# Nanobody mutations against a Rhodococcus IclR family regulator

The target is an IclR family transcriptional regulator from an unclassified Rhodococcus.

Target sequence: MSIAHGSDESVPSAVVDRVALVVGVFRDHTRLTLTEVSRLTGIPRTSTLRMIERLVRLGWLRRVDGGYELGPSLAEIGALALYRAGLDASVTSLLSELHHSTGHIVHMGVLDGRDVLYLHKVGGTSEHGIMTRAGSRVPARSSTIGKAILSAAGVAHRIGDRGVAFGSCPTGFSCIGARVGLLAGAEVGISVTAPSGDIRFDRRDAAPVRMAAAAIGQYLSTVAPPSPR

Starting nanobody, numbered sequentially along the chain: QVQLVETGGGLVQPGGSLKLSCAASGSISNAFGVGWYRQAPGKQRELVATMLGKHFTVSEDSVKGRFTISRDNAKNTVYLQMNSLKPEDTAVYYCNALYMRKGAQDYWGQGTQVTVSS

Predicted starting complex, target first:
Amino acid sequence: MSIAHGSDESVPSAVVDRVALVVGVFRDHTRLTLTEVSRLTGIPRTSTLRMIERLVRLGWLRRVDGGYELGPSLAEIGALALYRAGLDASVTSLLSELHHSTGHIVHMGVLDGRDVLYLHKVGGTSEHGIMTRAGSRVPARSSTIGKAILSAAGVAHRIGDRGVAFGSCPTGFSCIGARVGLLAGAEVGISVTAPSGDIRFDRRDAAPVRMAAAAIGQYLSTVAPPSPR
Amino acid sequence: QVQLVETGGGLVQPGGSLKLSCAASGSISNAFGVGWYRQAPGKQRELVATMLGKHFTVSEDSVKGRFTISRDNAKNTVYLQMNSLKPEDTAVYYCNALYMRKGAQDYWGQGTQVTVSS
């Protein structure tokens, strides 16, 4: 009689794939217990515990009161990856100046599949009803960053030419987004967001984000990562 | 209200150099962007070079390596050093400052003529 091996074989057997599942459940959860990680991944509790204990020793997870959170070694690797791809102090300083000059919330995001993944945010608090942060995802079709990137696909970008996109964000807010260009081979954009009465959808109010996007795009093209050895 | 005054234009031979200055009546350190545009006869005004914030410059490809923008915040002055000038650089050059308080506000100078001919 043949044993039903299909159930054992349906769970990823490669250690790297199982680690990716475990780390990946923290995309939507700040803190999870062992039981919650096991349930969300479908990995047996005993195997989940061994992996979590190893990840804690590596600093990829950290133990906190009542569970686990993403750890400092992942923050280090992520920060280095972004810095080496070009999201450095110069870029973040320009995004901060855009925020201080406009008074508007500034986002920088990368297109990843059907989503925009936010890489950086300046301004805004949860009290304004804007809950986005670095690491948040939004559908590309419903974000002005995503709309600006997708509408500019296949078109050469020139200074002064715009792929800007206008749109409503969450209720009561308006956004203007602009395509930046490539960051580590992925499409990037920036946006400004403010209460709808504070932004007009015209060339004048689009100029700061459009010019900042062009400047960042030019900068990134000059600081491309060194060739691998 | 900021007033911008350009100086330094003139007639120069191909391969020559000029340095344009733009003096502002108000602080340019508060501007989001300060820089230079040009307009040749019968053509649209185009960006030449601009400084955004404290660290960034943006230039048209046709002037990279030949033109350098700089500023002196203490003097409220923006400069454009133009080297290796070509006849196609002939235009009126305008200083621009972009301020962001109460929405985007552009200020323009009256322009200075640059003519490159043999």

All structures and outcomes here are computed predictions, not measurements, and real binding may differ.

## Phe56Val

Phe56Val, in the nanobody's CDR2, is predicted to impair binding. In the parent, the best design so far, the ring lies against the target's Ser90, Leu94, Ala215, Ile216 and Tyr219, bridging two helical stretches. With valine, the model cannot place the nanobody reliably, perhaps because so short a side chain cannot span this largely hydrophobic patch. Phe56 stays.

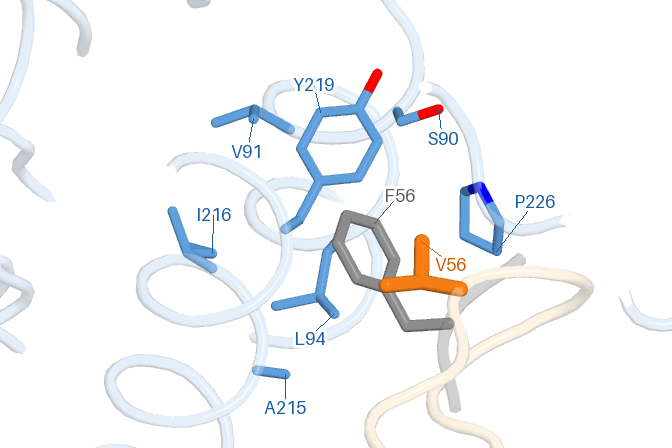
Phe56Val, with the old side chain in gray, the new one in orange and target residues in blue, including Leu94, Ala215, Ile216 and Tyr219. Dashes in these pictures mark polar contacts in a single prediction; the text goes by what most predictions agree on, which may be fewer bonds.

## Val58Lys

The CDR2 variant Val58Lys scores below the parent and is dropped. Valine touches the target's Ile159 and Ala215, whereas the lysine variant gives no dependable structure to inspect. A plausible cause is the cost of bringing a charged group among nonpolar side chains.

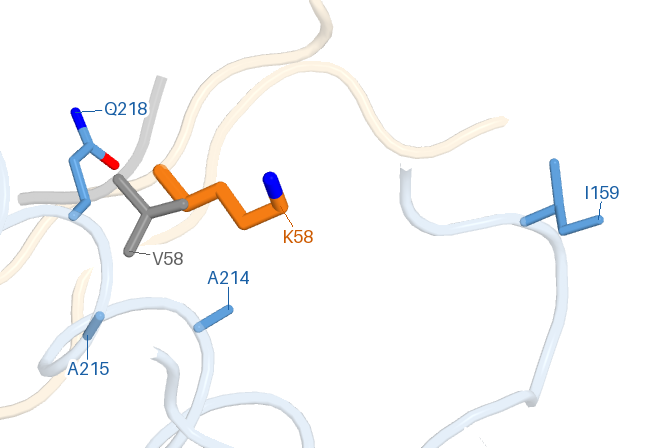
Val58Lys beside target residues Ile159, Ala214, Ala215 and Gln218.

## Val58Leu

Val58Leu is predicted to improve binding. Leucine gives up valine's contact with the target's Ile159, keeps Ala215 and adds Met211, Ala214 and Gln218. Its extra carbon seems to let it lie along the target helix while staying nonpolar. This variant becomes the parent.

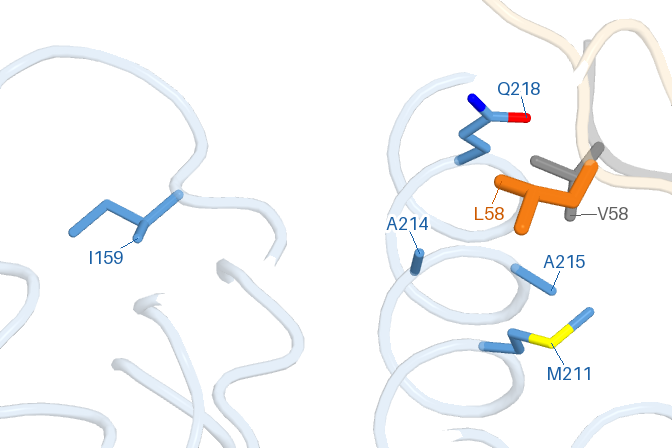
Val58Leu with the target's Ile159, Met211, Ala214, Ala215 and Gln218.

## Phe32Leu

With Phe32Leu in CDR1, the nanobody is less likely to bind, by the model. Phenylalanine reaches the target's Leu94, Leu98, Ser101 and Pro208, but leucine retains only Pro208. Hydrophobic character alone appears insufficient here, where the broad ring covers surface that leucine misses. The parent keeps Phe32.

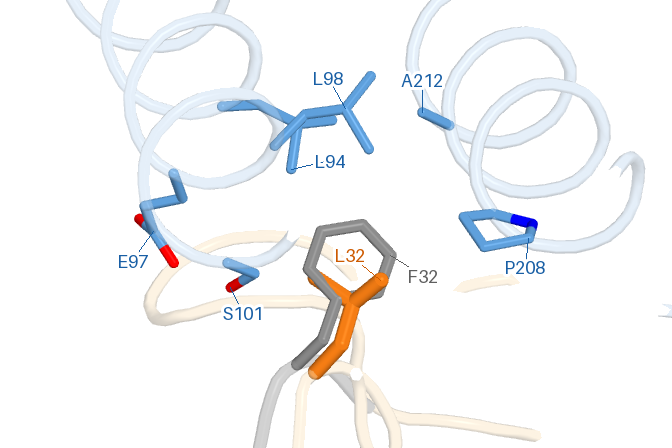
Phe32Leu among target residues including Leu94, Leu98, Ser101 and Pro208.

## Leu52Phe

Leu52Phe, in CDR2, is predicted to be harmful and is not kept. Leucine rests against the target's Met211, and with phenylalanine the arrangement of the complex becomes uncertain. The ring may be too bulky or rigid for the space, though there are no reliable new contacts to confirm this.

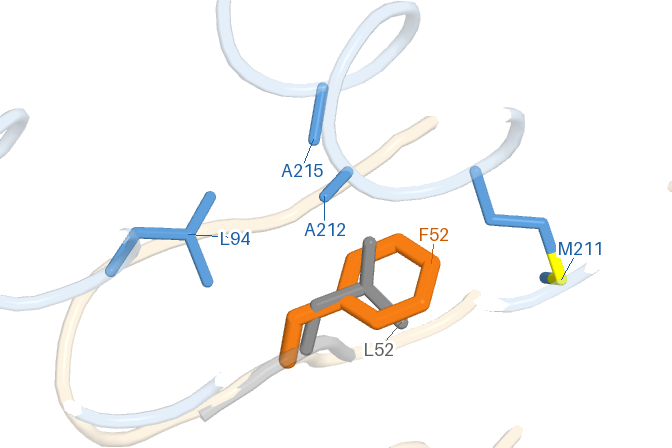
Leu52Phe near the target's Leu94, Met211, Ala212 and Ala215.

## Arg101Ile

Arg101Ile, in CDR3, scores about level with the parent. The nanobody's arginine only grazes the target's His100 and Ser101, and isoleucine just brushes that same serine. Neither side chain seems to contribute much, which would explain why losing the charge matters little. Arg101 remains.

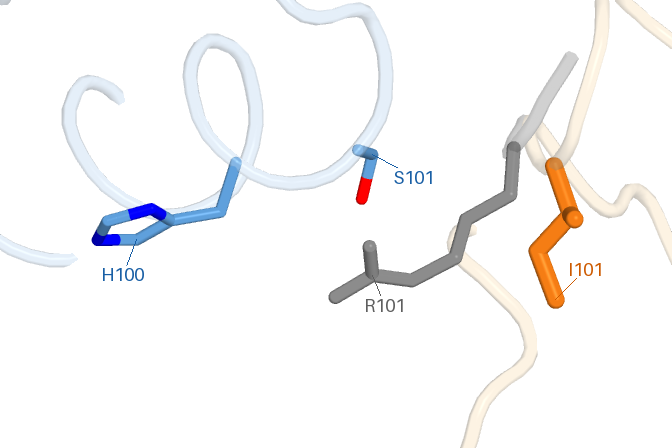
The nanobody's Arg101Ile next to the target's His100 and Ser101.

## Gly53Ile

The CDR2 mutation Gly53Ile is predicted to impair binding. Glycine has only marginal contact with the target's Glu97, while isoleucine presses against both Leu94 and Glu97. However, the nanobody's neighbouring Lys54 loses its backbone hydrogen bond and its packing with Glu97. The added bulk probably shifts the loop, costing more than the new contacts return, and Gly53 stays.

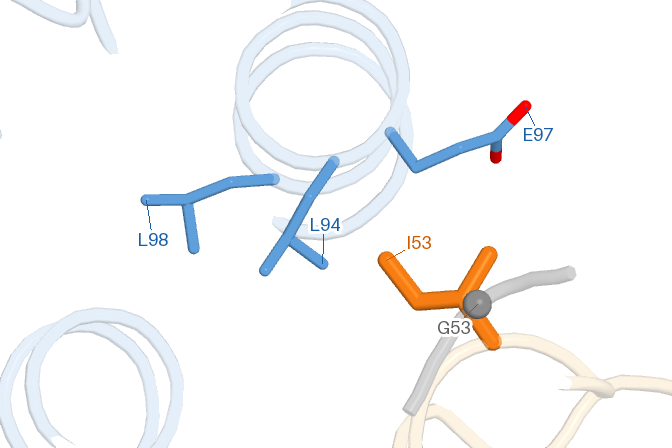
Gly53Ile with target residues Leu94, Glu97 and Leu98.

## Thr57Ile

Thr57Ile, in CDR2, is predicted to be harmless but no help. Threonine skims the target's Ala215 and Gln218, and isoleucine skims only Gln218. Elsewhere, the nanobody's Phe32 and Leu98 gain contacts with the target's Glu97 and Pro208, respectively, and its Ala104 backbone gains a hydrogen bond to the target's Asp205. The contacts do not explain why these gains bring no benefit. The parent is unchanged.

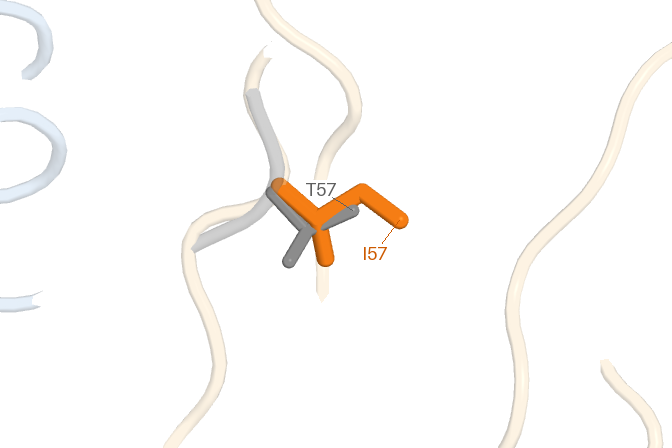
Thr57Ile, with no target residue near enough to be drawn.

## Ala104Val

Ala104Val, in CDR3, scores above the parent. Alanine contacts the target's Arg204 and hydrogen-bonds to it through the nanobody backbone. Valine extends the packing from Arg204 to Asp205 and Pro208, and the nanobody's Met100 gains a contact with the target's Leu98. The branched side chain likely fills space that a lone methyl group leaves open. Val104 is carried forward with Leu58.

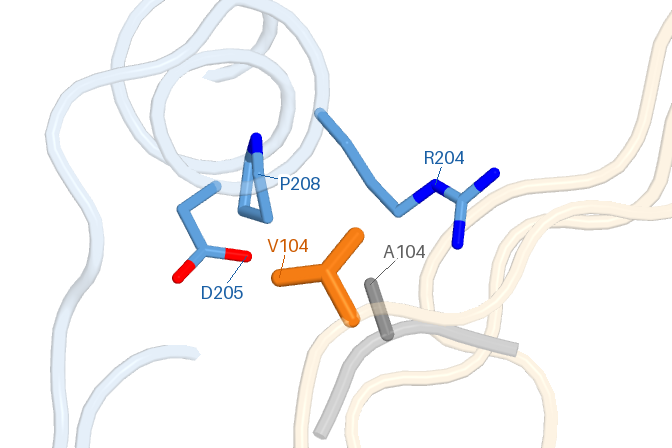
Ala104Val beside the target's Arg204, Asp205 and Pro208.

## Gly53Ala

By the model, Gly53Ala makes the nanobody less likely to bind. Glycine's faint contacts with the target's Leu94 and Glu97 give way to firmer contact between alanine and Glu97, but the nanobody's Lys54 again loses its backbone hydrogen bond to that glutamate. Since alanine and isoleucine share this effect, the loop may need glycine's small size or its backbone freedom. Gly53 is retained.

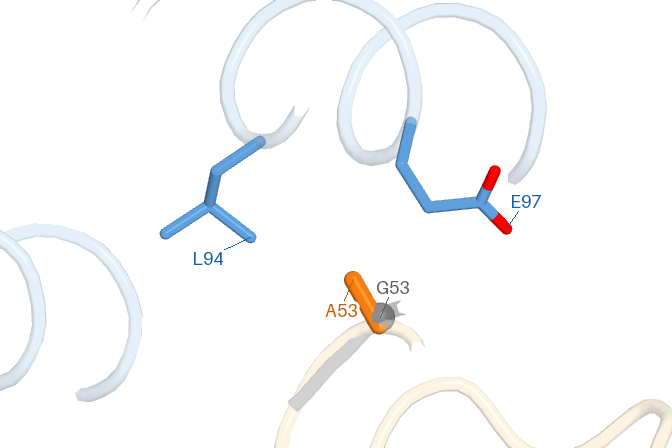
Gly53Ala near target residues Leu94 and Glu97.

## Thr50Val

Thr50Val, in CDR2, leaves predicted binding about the same and is not adopted. Both side chains sit against the target's Met211. Valine has nearly the shape of threonine, with a methyl replacing the hydroxyl, so shape seems to matter more here than polarity.

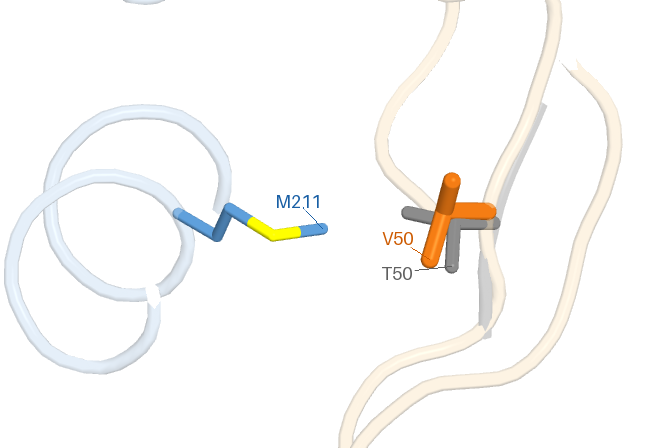
Thr50Val with the target's Met211.

## Lys54Arg

The CDR2 mutation Lys54Arg is predicted to be neutral. Like lysine, arginine lies against the target's Glu97 and makes a backbone hydrogen bond to it. The swap preserves both the positive charge and the main-chain interaction, which probably accounts for the result. The parent keeps Lys54.

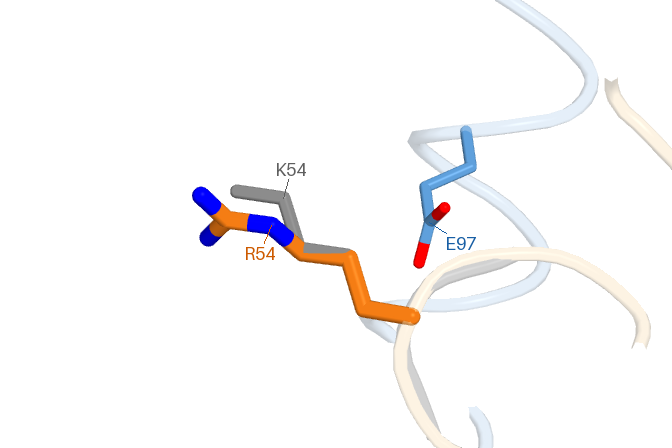
Lys54Arg next to the target's Glu97.

## Leu58Ala

Leu58Ala scores far below the parent and is discarded. In the current parent, leucine covers the target's Ala214, Ala215 and Gln218; alanine loses Ala215 and picks up Ile159. The nanobody also loses the contacts of Phe32 with target Leu94 and of Thr50 with target Met211, along with the Lys54 backbone bond to target Glu97.

In exchange, its Leu52 meets target Ala212, and its Glu60 touches target Arg158 and hydrogen-bonds to the Ile159 backbone. Such scattered changes suggest that, without leucine's bulk, the nanobody settles into a less favorable position.

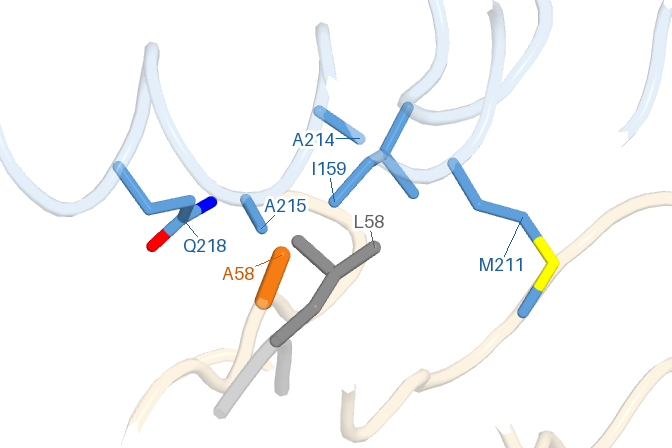
Leu58Ala among the target's Ile159, Met211, Ala214, Ala215 and Gln218.

## Ser59Lys

With Ser59Lys in CDR2, the nanobody is about as likely to bind as the parent, by the model. Either residue hydrogen-bonds to the target's Gln218 through its own backbone, so the side chain appears to matter little. Ser59 stays.

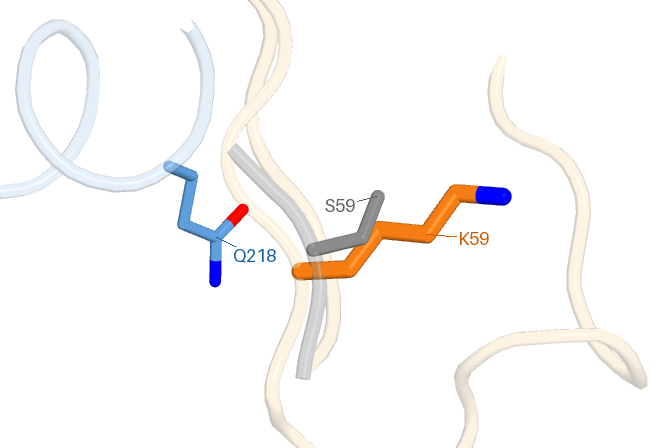
Ser59Lys beside target residue Gln218.

## Leu58Tyr

Leu58Tyr is predicted to impair binding severely. Tyrosine keeps leucine's contacts with the target's Ala214, Ala215 and Gln218, and it also touches His157 and hydrogen-bonds to that residue's backbone. These contacts do not account for the drop, although a large ring with a polar tip may be hard to accommodate. Leu58 remains in the parent.

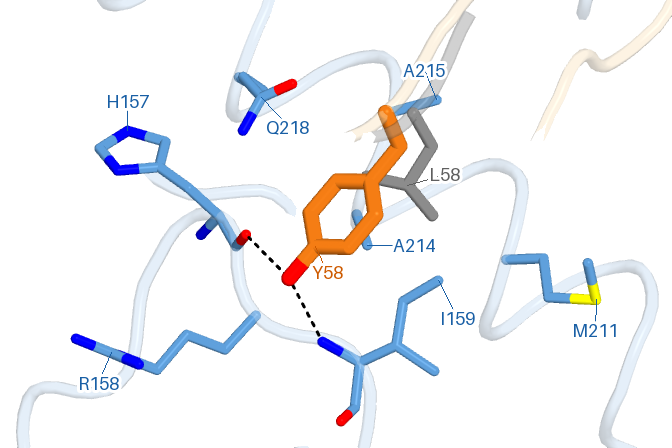
Leu58Tyr with target residues including His157, Ala214, Ala215 and Gln218.

## Leu52Phe again

Made on the parent that now carries Leu58 and Val104, Leu52Phe is predicted to be very harmful. The ring keeps leucine's contact with the target's Met211 and adds Ala215, but the nanobody's Thr50 loses touch with Met211. Crowding around the methionine would fit both this result and the earlier one. Leu52 is kept.

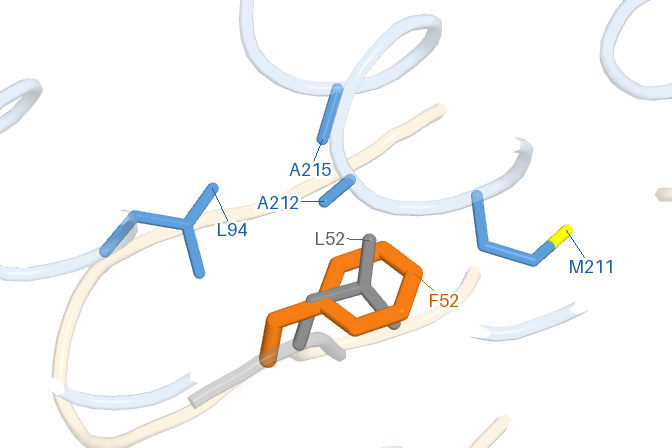
Leu52Phe shown with target residues Leu94, Met211, Ala212 and Ala215.

## Met100Ala

Met100Ala, in CDR3, is predicted to be helpful. Alanine retains methionine's contacts with the target's Ser101, Thr102 and Pro208, losing only Leu98. The nanobody's Phe32 gains contact with target Ser101, and its Arg101 forms a backbone-to-backbone hydrogen bond with the same serine. Removing the long side chain may let the loop draw closer to the helix. The mutation is carried forward.

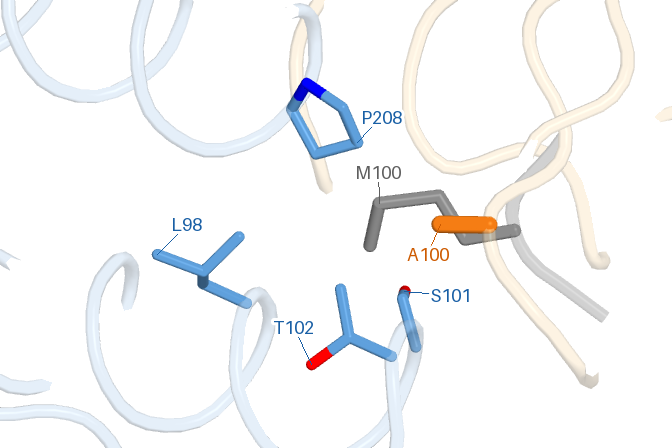
Met100Ala near the target's Leu98, Ser101, Thr102 and Pro208.

## The resulting design

The best design combines Val58Leu, Met100Ala and Ala104Val. It scores far above the starting nanobody, and the model is confident in its predicted interface.

Final sequence: QVQLVETGGGLVQPGGSLKLSCAASGSISNAFGVGWYRQAPGKQRELVATMLGKHFTLSEDSVKGRFTISRDNAKNTVYLQMNSLKPEDTAVYYCNALYARKGVQDYWGQGTQVTVSS

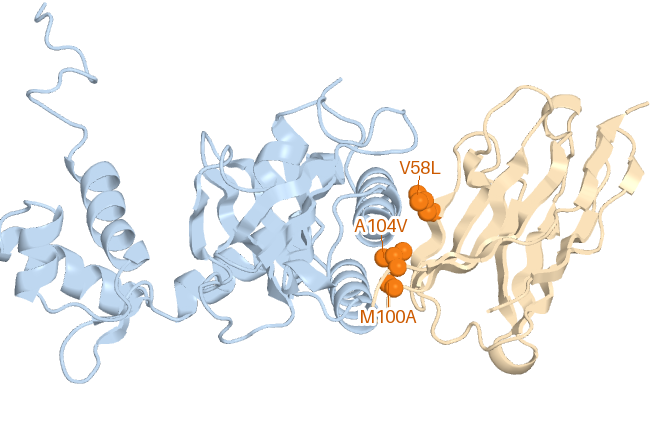
The whole final complex, with the target in pale blue, the nanobody in pale orange and the side chains changed by Val58Leu, Met100Ala and Ala104Val as orange spheres.

## What this target wants from a binder

The predictions favor closely fitted, mostly nonpolar side chains against the target's helical stretches from Ser90 to Thr102 and from Arg204 to Tyr219. The nanobody's Phe32 and Phe56 each bridge these stretches, and both rings are preferred to the smaller aliphatic replacements tried. Position 58 does best with leucine, ahead of valine, lysine, alanine and tyrosine, which points to a medium-sized hydrophobic residue. Against target Met211, the model favors leucine at nanobody position 52 and accepts threonine or valine at 50. In CDR3, it prefers a small alanine at 100 and a branched valine at 104, both touching target Pro208.

Backbone hydrogen bonds complete the modelled interface, running from the nanobody's Lys54, Ser59, Arg101 and Val104 to the target's Glu97, Gln218, Ser101 and Arg204, respectively. The substitutions tried at nanobody positions 54, 57, 59 and 101 are tolerated without benefit.

The predictions argue against adding a side chain at Gly53, shrinking Phe32 or Phe56, placing a ring at 52 or 58, and putting a very small or positively charged residue at 58. They also favor judging a mutation across the whole interface, since a new local contact can come at the expense of a neighbour's packing or hydrogen bond.